Student: The target is an AraC effector-binding domain-containing protein from Paenibacillaceae.

Target sequence: MNIEIVERPELKAAVLQIPRDGRLVRDAWAQVSARLKHHPGVADREHGYVFIPEWQWSTEVTTLWVGMVVDHFEGLPSELQQITIPAKRYAKLTVRGNRTHMEEAYGALFGWFEQGPYERDVRDGSFGYEMNRLQPVNPFEIPADDIDYFDYDIYAPIKDETEL

Starting nanobody: EVQLVESGGGLVQPGGSLRLSCAASRFSLRLYNMYWVRQAPGKGLEWVSEINAYSGETKYPDSVKGRFTISRDNAKNTLYLQMNSLRPEDTAVYYCAAKDAYIITPYDTGEIYRGQGTLVTVSS

The predicted pose of the binder on its target:
Amino acid sequence: MNIEIVERPELKAAVLQIPRDGRLVRDAWAQVSARLKHHPGVADREHGYVFIPEWQWSTEVTTLWVGMVVDHFEGLPSELQQITIPAKRYAKLTVRGNRTHMEEAYGALFGWFEQGPYERDVRDGSFGYEMNRLQPVNPFEIPADDIDYFDYDIYAPIKDETEL
Amino acid sequence: EVQLVESGGGLVQPGGSLRLSCAASRFSLRLYNMYWVRQAPGKGLEWVSEINAYSGETKYPDSVKGRFTISRDNAKNTLYLQMNSLRPEDTAVYYCAAKDAYIITPYDTGEIYRGQGTLVTVSS
């Protein structure tokens, strides 16, 4: 597994906040994609995003935000929330494989931060995310019992150069 | 499949100590929030302790705080519960449980895995 350090620009996203549950993720994606189907502000129609509240790692990640990246927030349906994620460095890891490979990827990413020298940014308001390819097969449309192949990118935020 | 096997239960006198073990197989224990729960005769399940996978923070209810200590050895893939100053009301079947902590798959429902339990009897 290959972990790369990448810089990502500021992201604006139109999202639904949900409890951490794969069934609710699918339901949220269906709502977001339907409401934004023809919205001209959508910047990225090739990916579906699941945003992870990094500050929750020390207790338990219980909340996810599911959505699409937009150029601007004007004209968004009132049901959708707006988030802005600042430009930042990330540890990027591409997950490609079966469930075992997917689980190993999360372990590898955690281990990579433990070994240093980079520190994961788990401060309040820090977001990681999963960038899901919607083609050739949209994974949000596959029932939980039927999904057996994973193909997405994990972005874990790197803490800015520490003052200490 | 994820498997959890508890051991270390037995008969102990009030005021005594026991150390329970929970061996994990087919998954890396460090990727999971780990818990001990217990069921006394004729009672429901009671949460006893937890350890966070990311931070290592531990939590206990007041009924056991200061007497019980949860810990883990990631190299041995084993969870422990050190129980000191045992009381008759601690008599129960003890289970370890796991919930994934780092595996934020957008596609699955979360599951809690539990072992078959080990009996602790605190009696004179």
């Amino acid at each position: 597994m290959n972990i790369e350090i990448v810089e990502r620009p500021e992201l604006k996203a139109a999202v639904l906040q949900i409890p951490r549950d794969g069934r609710l993720v699918r339901d949220a994606w269906a709502q977001v994609s339907a409401r934004l189907k023809h919205h001209p502000g959508v910047a990225d129609r090739e990916h579906g995003y699941v945003f992870i509240p990094e500050w929750q790692w020390s207790t338990e990640v219980t909340t996810l935000w599911v959505g699409m990246v937009v150029d601007h927030f004007e004209g968004l349906p009132s049901e959708l929330q707006q988030i802005t994620i600042p430009a930042k460095r990330y540890a990027k890891l591409t997950v490609r494989g079966n469930r075992t490979h997917m689980e190993e990827a999360y372990g590898a990413l955690f281990g990579w931060f433990e070994q240093g020298p980079y520190e994961r940014d788990v401060r309040d308001g820090s977001f990681g995310y999963e960038m899901n390819r919607l083609q050739p097969v949209n994974p949000f449309e596959i029932p939980a019992d039927d999904i057996d192949y994973f193909d997405y990118d994990i972005y874990a935020p790197i803490k800015d150069e520490t003052e200490l | 499949e994820v498997q959890l096997v508890e051991s270390g239960g037995g008969l102990v006198q009030p005021g005594g100590s026991l150390r329970l073990s929970c061996a994990a197989s087919r998954f890396s224990l460090r990727l999971y929030n780990m818990y001990w729960v217990r069921q006394a005769p004729g009672k429901g399940l009671e949460w006893v302790s937890e350890i966070n996978a990311y931070s290592g923070e531990t939590k206990y209810p007041d009924s056991v705080k200061g007497r019980f200590t949860i810990s883990r050895d990631n190299a041995k893939n084993t969870l422990y519960l050190q129980m000191n100053s045992l009381r008759p009301e601690d008599t129960a079947v003890y289970y370890c449980a796991a919930k994934d902590a780092y595996i934020i798959t957008p596609y699955d429902t979360g599951e809690i895995y539990r072992g078959q339990g080990t009996l602790v009897t605190v009696s004179s």

Tutor: Every structure and binding outcome here is predicted rather than measured.

Student: Numbering each chain sequentially, what does the binder mutation N52G do?

Tutor: Asn52, in CDR2, hydrogen-bonds to the backbone of target Trp57, Ser58 and Thr59. The predicted effect is negative. No reliable pose emerges, but glycine has no side chain to make those bonds, which may explain the loss.

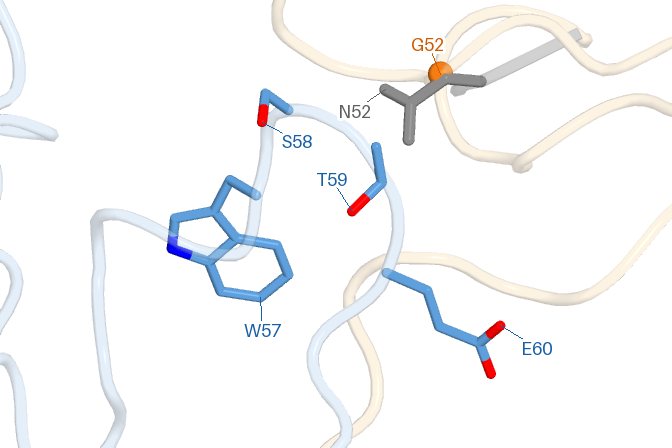
N52G beside target Trp57, Ser58 and Thr59, with the old side chain gray, the new orange and target residues blue. These views use one predicted model apiece and draw its polar contacts as dashes; some don't hold up in repeat predictions, and the text doesn't count them.

Student: What about I103T+Y107E+T109E, in CDR3?

Tutor: Ile103 touches target Arg20, Met102, Glu103 and Tyr106, and Thr109 meets target Arg23. Tyr107 hydrogen-bonds to target Asn132 amid Pro139, Phe140, Ile147, Phe150 and Tyr152. This mutant is expected to be a weaker binder. Its placement is uncertain; a charged glutamate plausibly suits that greasy pocket poorly, but no mutation is isolated.

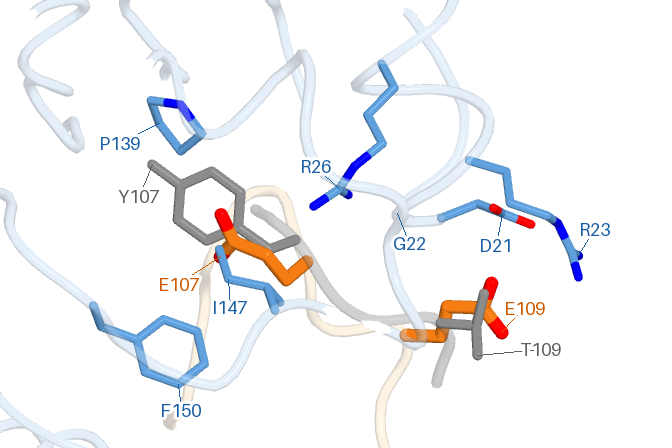
Y107E and T109E near target Arg23, Arg26 and Phe150.

Student: And E57I+I104V+Y107F?

Tutor: Glu57 grazes target Ser58, Ile104 lies against target Arg20, Ile52, Trp57 and Val61, and Tyr107 occupies that pocket. Predicted binding is essentially unchanged, so the starting design remains the parent sequence. Ile57 makes no lasting contact, Val104 keeps the same neighbours, and Phe107 stays in the pocket without bonding to target Asn132.

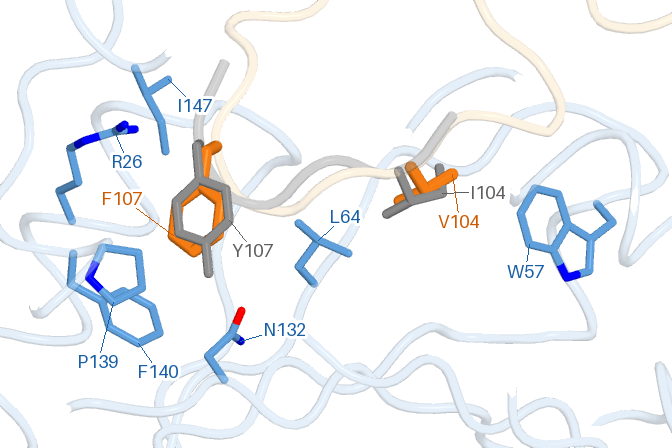
Y107F and I104V with target Trp57, Asn132 and Phe140.

Student: What happens with I104Y alone?

Tutor: Besides that packing, Ile104 has a backbone hydrogen bond to target Tyr106. The mutation is predicted to boost binding and enters the parent sequence. Tyr104 sits elsewhere, against target Met102, Glu130, Phe150 and Tyr152, and hydrogen-bonds to Asn132. Binder Asp108 also switches its salt bridge from target Arg99 to Arg20, replacing binder Asp100. A ring with a polar tip probably suits this partly aromatic, partly polar site.

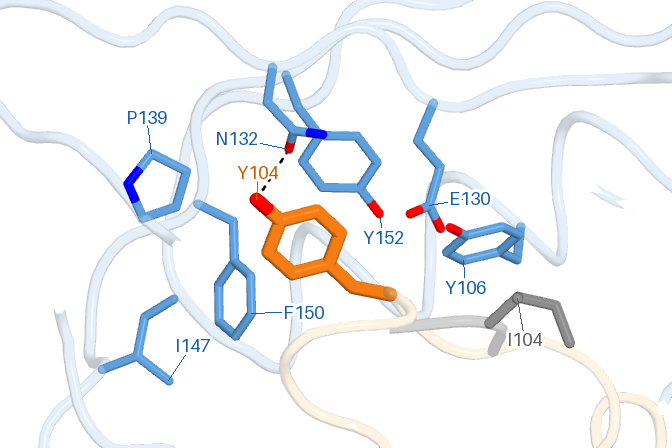
I104Y, with the old binder overlaid on the new pose, near target Asn132, Phe150 and Tyr152.

Student: How does Y54F+Y104P+P106I fare?

Tutor: Tyr54, in CDR2, touches target Trp57 and Val122, Tyr104 fills its new site, and Pro106 rests on target Val25 and Phe140. The predicted effect is negative. Phe54 adds target Phe110 and Arg120, and Ile106 trades target Val25 for Pro139. Pro104 loses target Glu130, Asn132 and Phe150, a likely cost, though the mutations cannot be separated.

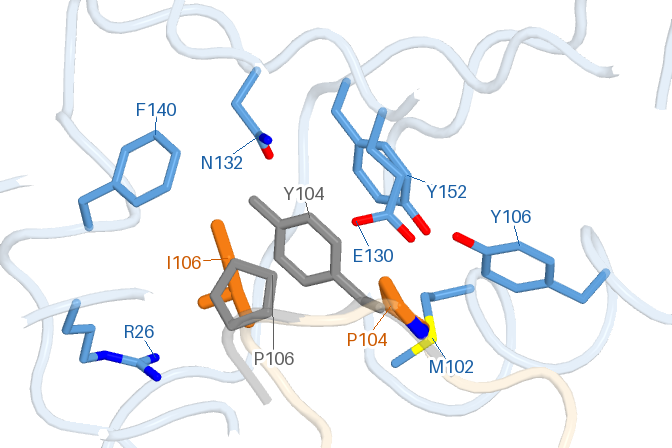
P106I and Y104P with target Met102, Asn132 and Phe140.

Student: What does D108E do?

Tutor: Asp108 pairs with target Arg20 and bonds backbone to backbone with Gly22. Glutamate is predicted to diminish binding. It only brushes Gly22, and the Arg20 salt bridge returns to binder Asp100. Since the charge is unchanged, side-chain length probably matters.

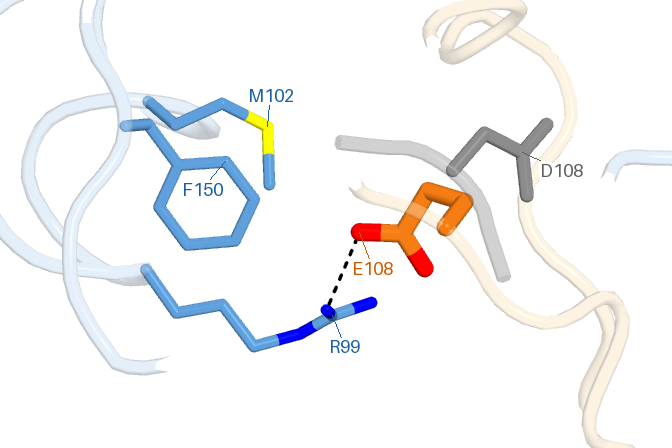
D108E, with the old binder overlaid on the new pose, alongside target Arg99, Met102 and Phe150.

Student: And K99R+P106L+Y107F?

Tutor: Lys99 forms a salt bridge with target Glu60, Pro106 touches target Val25 and Phe140, and Tyr107 now lies on target Ala144, Ile147 and Phe150. This mutant is expected to be a stronger binder and becomes the parent sequence. Binder Arg99 keeps the bridge, despite approaching the like-charged target Arg20. Leu106 adds packing with target Arg26 and Pro139, while Phe107 settles against target Arg99, Met102 and Phe150. A closer nonpolar fit may be responsible, but the credit belongs to the set.

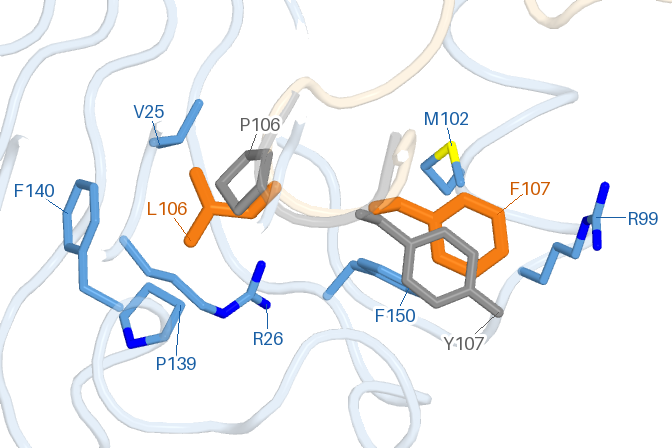
P106L and Y107F among target Val25, Pro139, Phe140 and Phe150.

Student: What comes of Y54F+D100N+L106W?

Tutor: Tyr54 touches target Trp57, Phe110 and Val122, Asp100's backbone bonds to target Arg20, and Leu106 nestles among target Val25, Arg26, Pro139 and Phe140. The predicted effect is strongly negative. Phe54 loses Phe110, Asn100 keeps its bond, and Trp106 extends to target Asn132, Ile147 and Phe150. The contacts do not readily explain such a drop, though tryptophan may crowd binder Tyr104's site.

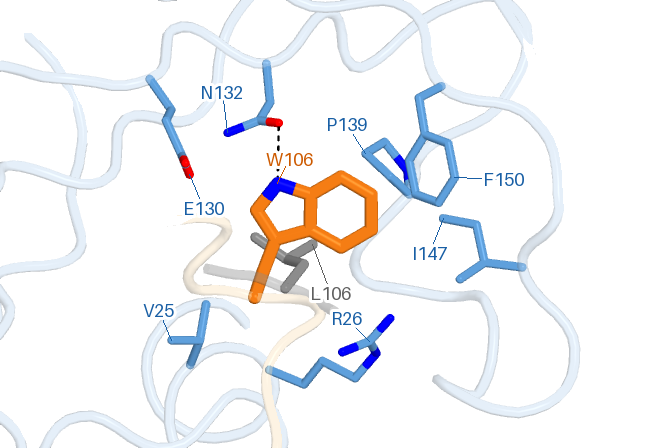
L106W near target Val25, Asn132 and Phe150.

Student: What about D100N by itself?

Tutor: Asp100, in CDR3, holds target Arg20 through its backbone. The mutation is predicted to diminish binding. That bond survives, so the contacts offer no clear reason.

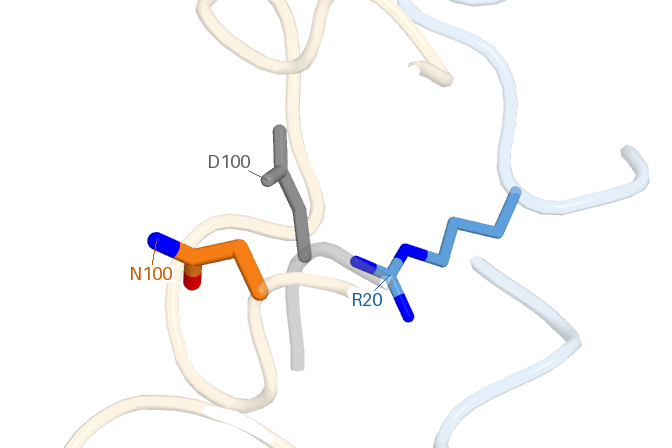
D100N beside target Arg20.

Student: How about Y104V+L106P+F107Y?

Tutor: Tyr104 bonds to target Asn132, Leu106 covers the patch around target Phe140, and Phe107 meets target Arg99, Met102 and Phe150. A much weaker binder is expected. Val104 moves back beside target Ile52 and Trp57, Tyr107 takes over Asn132, and Pro106 covers less of the patch. This resembles the starting arrangement, suggesting that the loop fits better with tyrosine anchoring it from position 104.

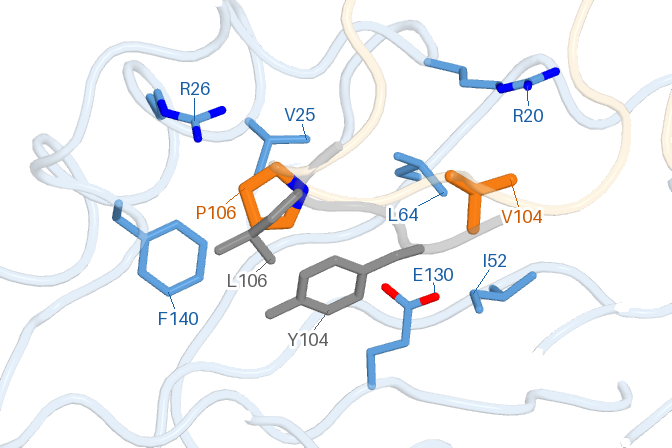
Y104V and L106P, with the old binder overlaid on the new pose, near target Val25, Ile52 and Phe140.

Student: And Y54F+I103M+Y104P?

Tutor: Tyr54 lies on target Trp57, Phe110 and Val122, Ile103 on target Met102, and Tyr104 in the Asn132 pocket. The predicted effect is negative. Phe54 swaps Phe110 for target Arg120, and Met103 reaches target Arg20, Trp57 and Val61. Pro104 retains only Met102, and binder Arg99 loses its salt bridge. Removing the pocket's ring again seems a likely contributor.

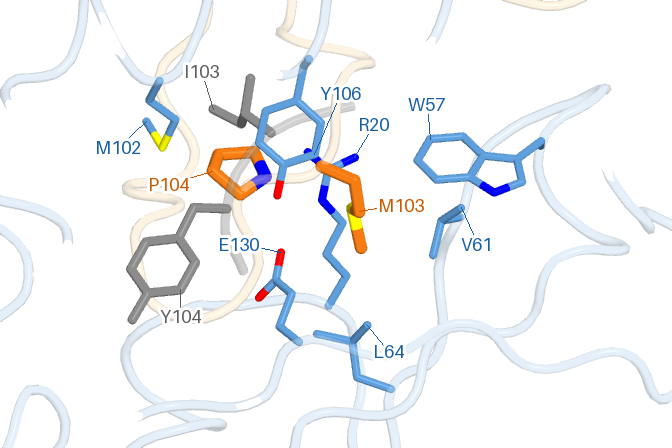
Y104P and I103M with target Arg20, Trp57 and Met102.

Student: What does I103G do?

Tutor: Ile103 touches just target Met102. The predicted effect is neutral, and the parent sequence stays. Gly103 makes a backbone bond to target Arg20, and binder Ser28, Arg30 and Tyr102 gain contacts, perhaps offsetting the missing side chain.

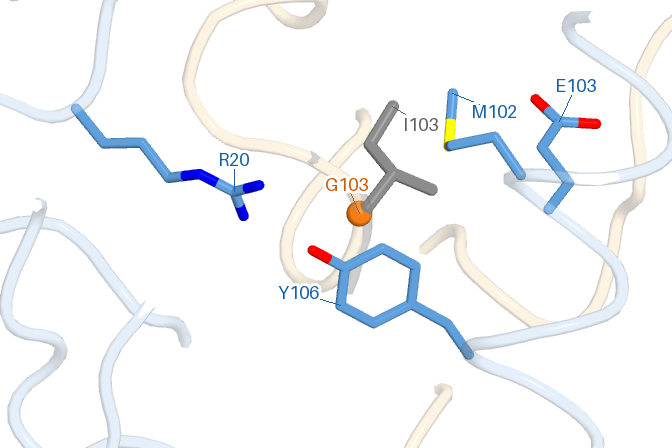
I103G near target Arg20, Met102 and Tyr106.

Student: What about Y54W+Y104I+D108Y?

Tutor: Tyr54 sits by target Trp57, Tyr104 bonds to target Asn132, and Asp108 pairs with target Arg20. Together the mutations are predicted to diminish binding sharply. Trp54 adds target Arg120, Ile104 returns to the target's Ile52 patch, and Tyr108 touches Arg20 without a salt bridge. Losing both the pocket ring and the charge pair probably outweighs any added packing.

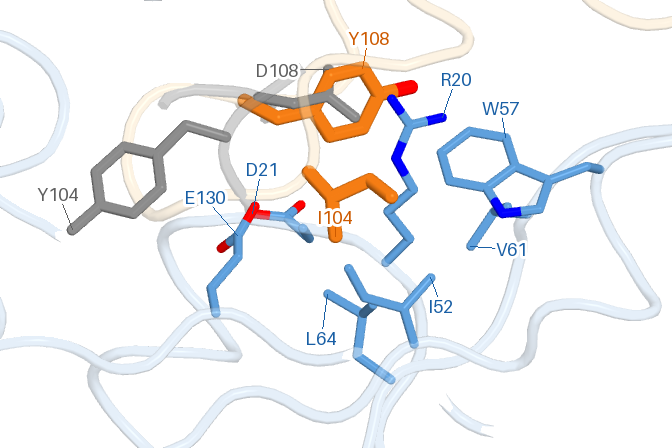
Y104I and D108Y with target Arg20, Ile52 and Trp57.

Student: How does D100N+I103G+T105S fare?

Tutor: Asp100 contacts target Arg20, and Ile103 target Met102. Thr105 rests against target Val50, Ile52 and Leu64 and hydrogen-bonds to Glu130. The predicted effect is positive, making this the parent sequence. Asn100 adds a side-chain bond to Arg20, Gly103's backbone bonds to target Tyr106, and Ser105 keeps Val50 and Glu130. Binder Tyr104 also reaches target Ile147. Alone, D100N is unfavourable and I103G neutral, so either serine or the combination matters; perhaps a slimmer loop settles more closely.

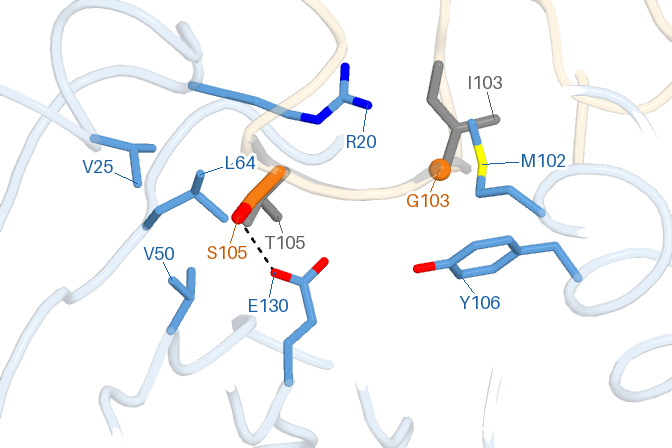
T105S and I103G near target Val50, Tyr106 and Glu130.

Student: And D108G+T109N+Y113R?

Tutor: Asp108 pairs with target Arg20, while Thr109 and Tyr113 hydrogen-bond to target Arg23 and Arg99, respectively. This mutant is expected to be a far weaker binder. Gly108 keeps only the backbone bond to target Gly22, Asn109 skims the surface, and Arg113 finds no stable partner. Removing an acid and adding a positive charge probably suits these target arginines poorly.

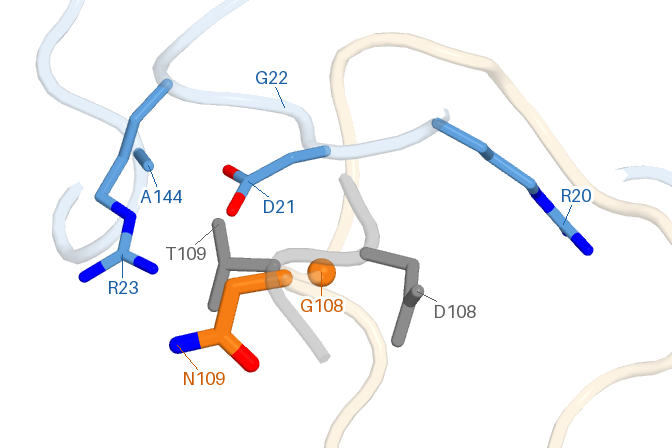
T109N and D108G beside target Arg20, Gly22 and Arg23.

Student: What happens with N52S+Y54I+S105K?

Tutor: Asn52 bonds to the backbone of target Thr59, Tyr54 touches target Trp57, and Ser105 meets target Val50 and Glu130. The predicted effect is strongly negative. Ser52 disengages, and Ile54 shifts to target Phe110. Lys105 gains a salt bridge with Glu130 but lies against target Arg20 and the nonpolar Val50, Ile52 and Leu64, while binder Asn100 and Thr109 lose hydrogen bonds. A bulky cation there, the altered CDR2 grip, or both could be responsible.

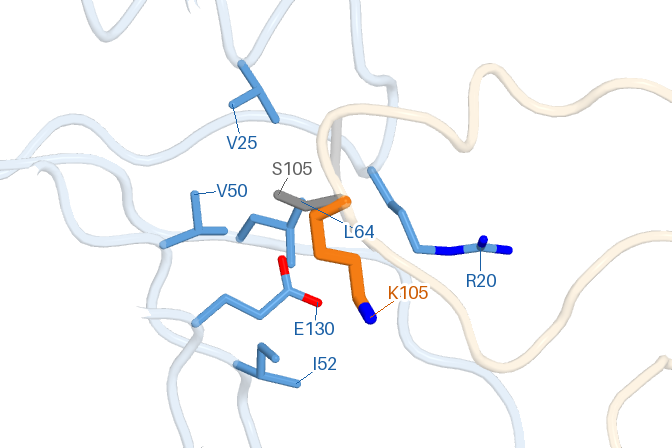
S105K among target Arg20, Val50, Leu64 and Glu130.

Student: Which design comes out best overall?

Tutor: The one carrying K99R+D100N+I103G+I104Y+T105S+P106L+Y107F. It has a confidently modelled interface and is expected to be a much stronger binder than the start.

Final sequence: EVQLVESGGGLVQPGGSLRLSCAASRFSLRLYNMYWVRQAPGKGLEWVSEINAYSGETKYPDSVKGRFTISRDNAKNTLYLQMNSLRPEDTAVYYCAARNAYGYSLFDTGEIYRGQGTLVTVSS

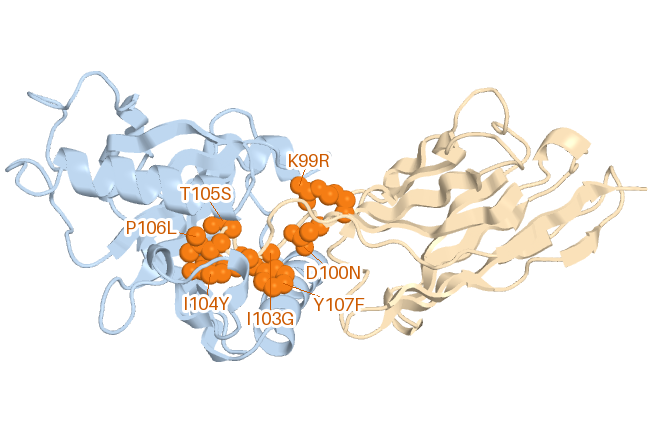
The whole final complex, with the target pale blue, the binder pale orange and side chains that differ from the start as orange spheres.

Student: So what does this target want from a binder?

Tutor: The predictions favour an interface carried by CDR3. The clearest preferences, from single mutations, are tyrosine at 104, reaching target Asn132 among aromatic residues, and aspartate at 108, paired with target Arg20. In CDR2, Asn52 is preferred to glycine for bonding to the target backbone.

Combined mutations more tentatively favour a small hydroxyl side chain at 105 beside target Glu130, leucine at 106 against target Pro139 and Phe140, and phenylalanine at 107. They also support keeping Tyr54 on target Trp57, and Thr109 and Tyr113 as partners for target arginines. Position 103 can do without a side chain, while Asn100 is favoured only alongside Gly103 and Ser105.

The predictions argue against lengthening Asp108 and, within combinations, against removing its charge, placing proline or an aliphatic residue where Tyr104 sits, or introducing lysine at 105 or tryptophan at 106, even when new contacts appear.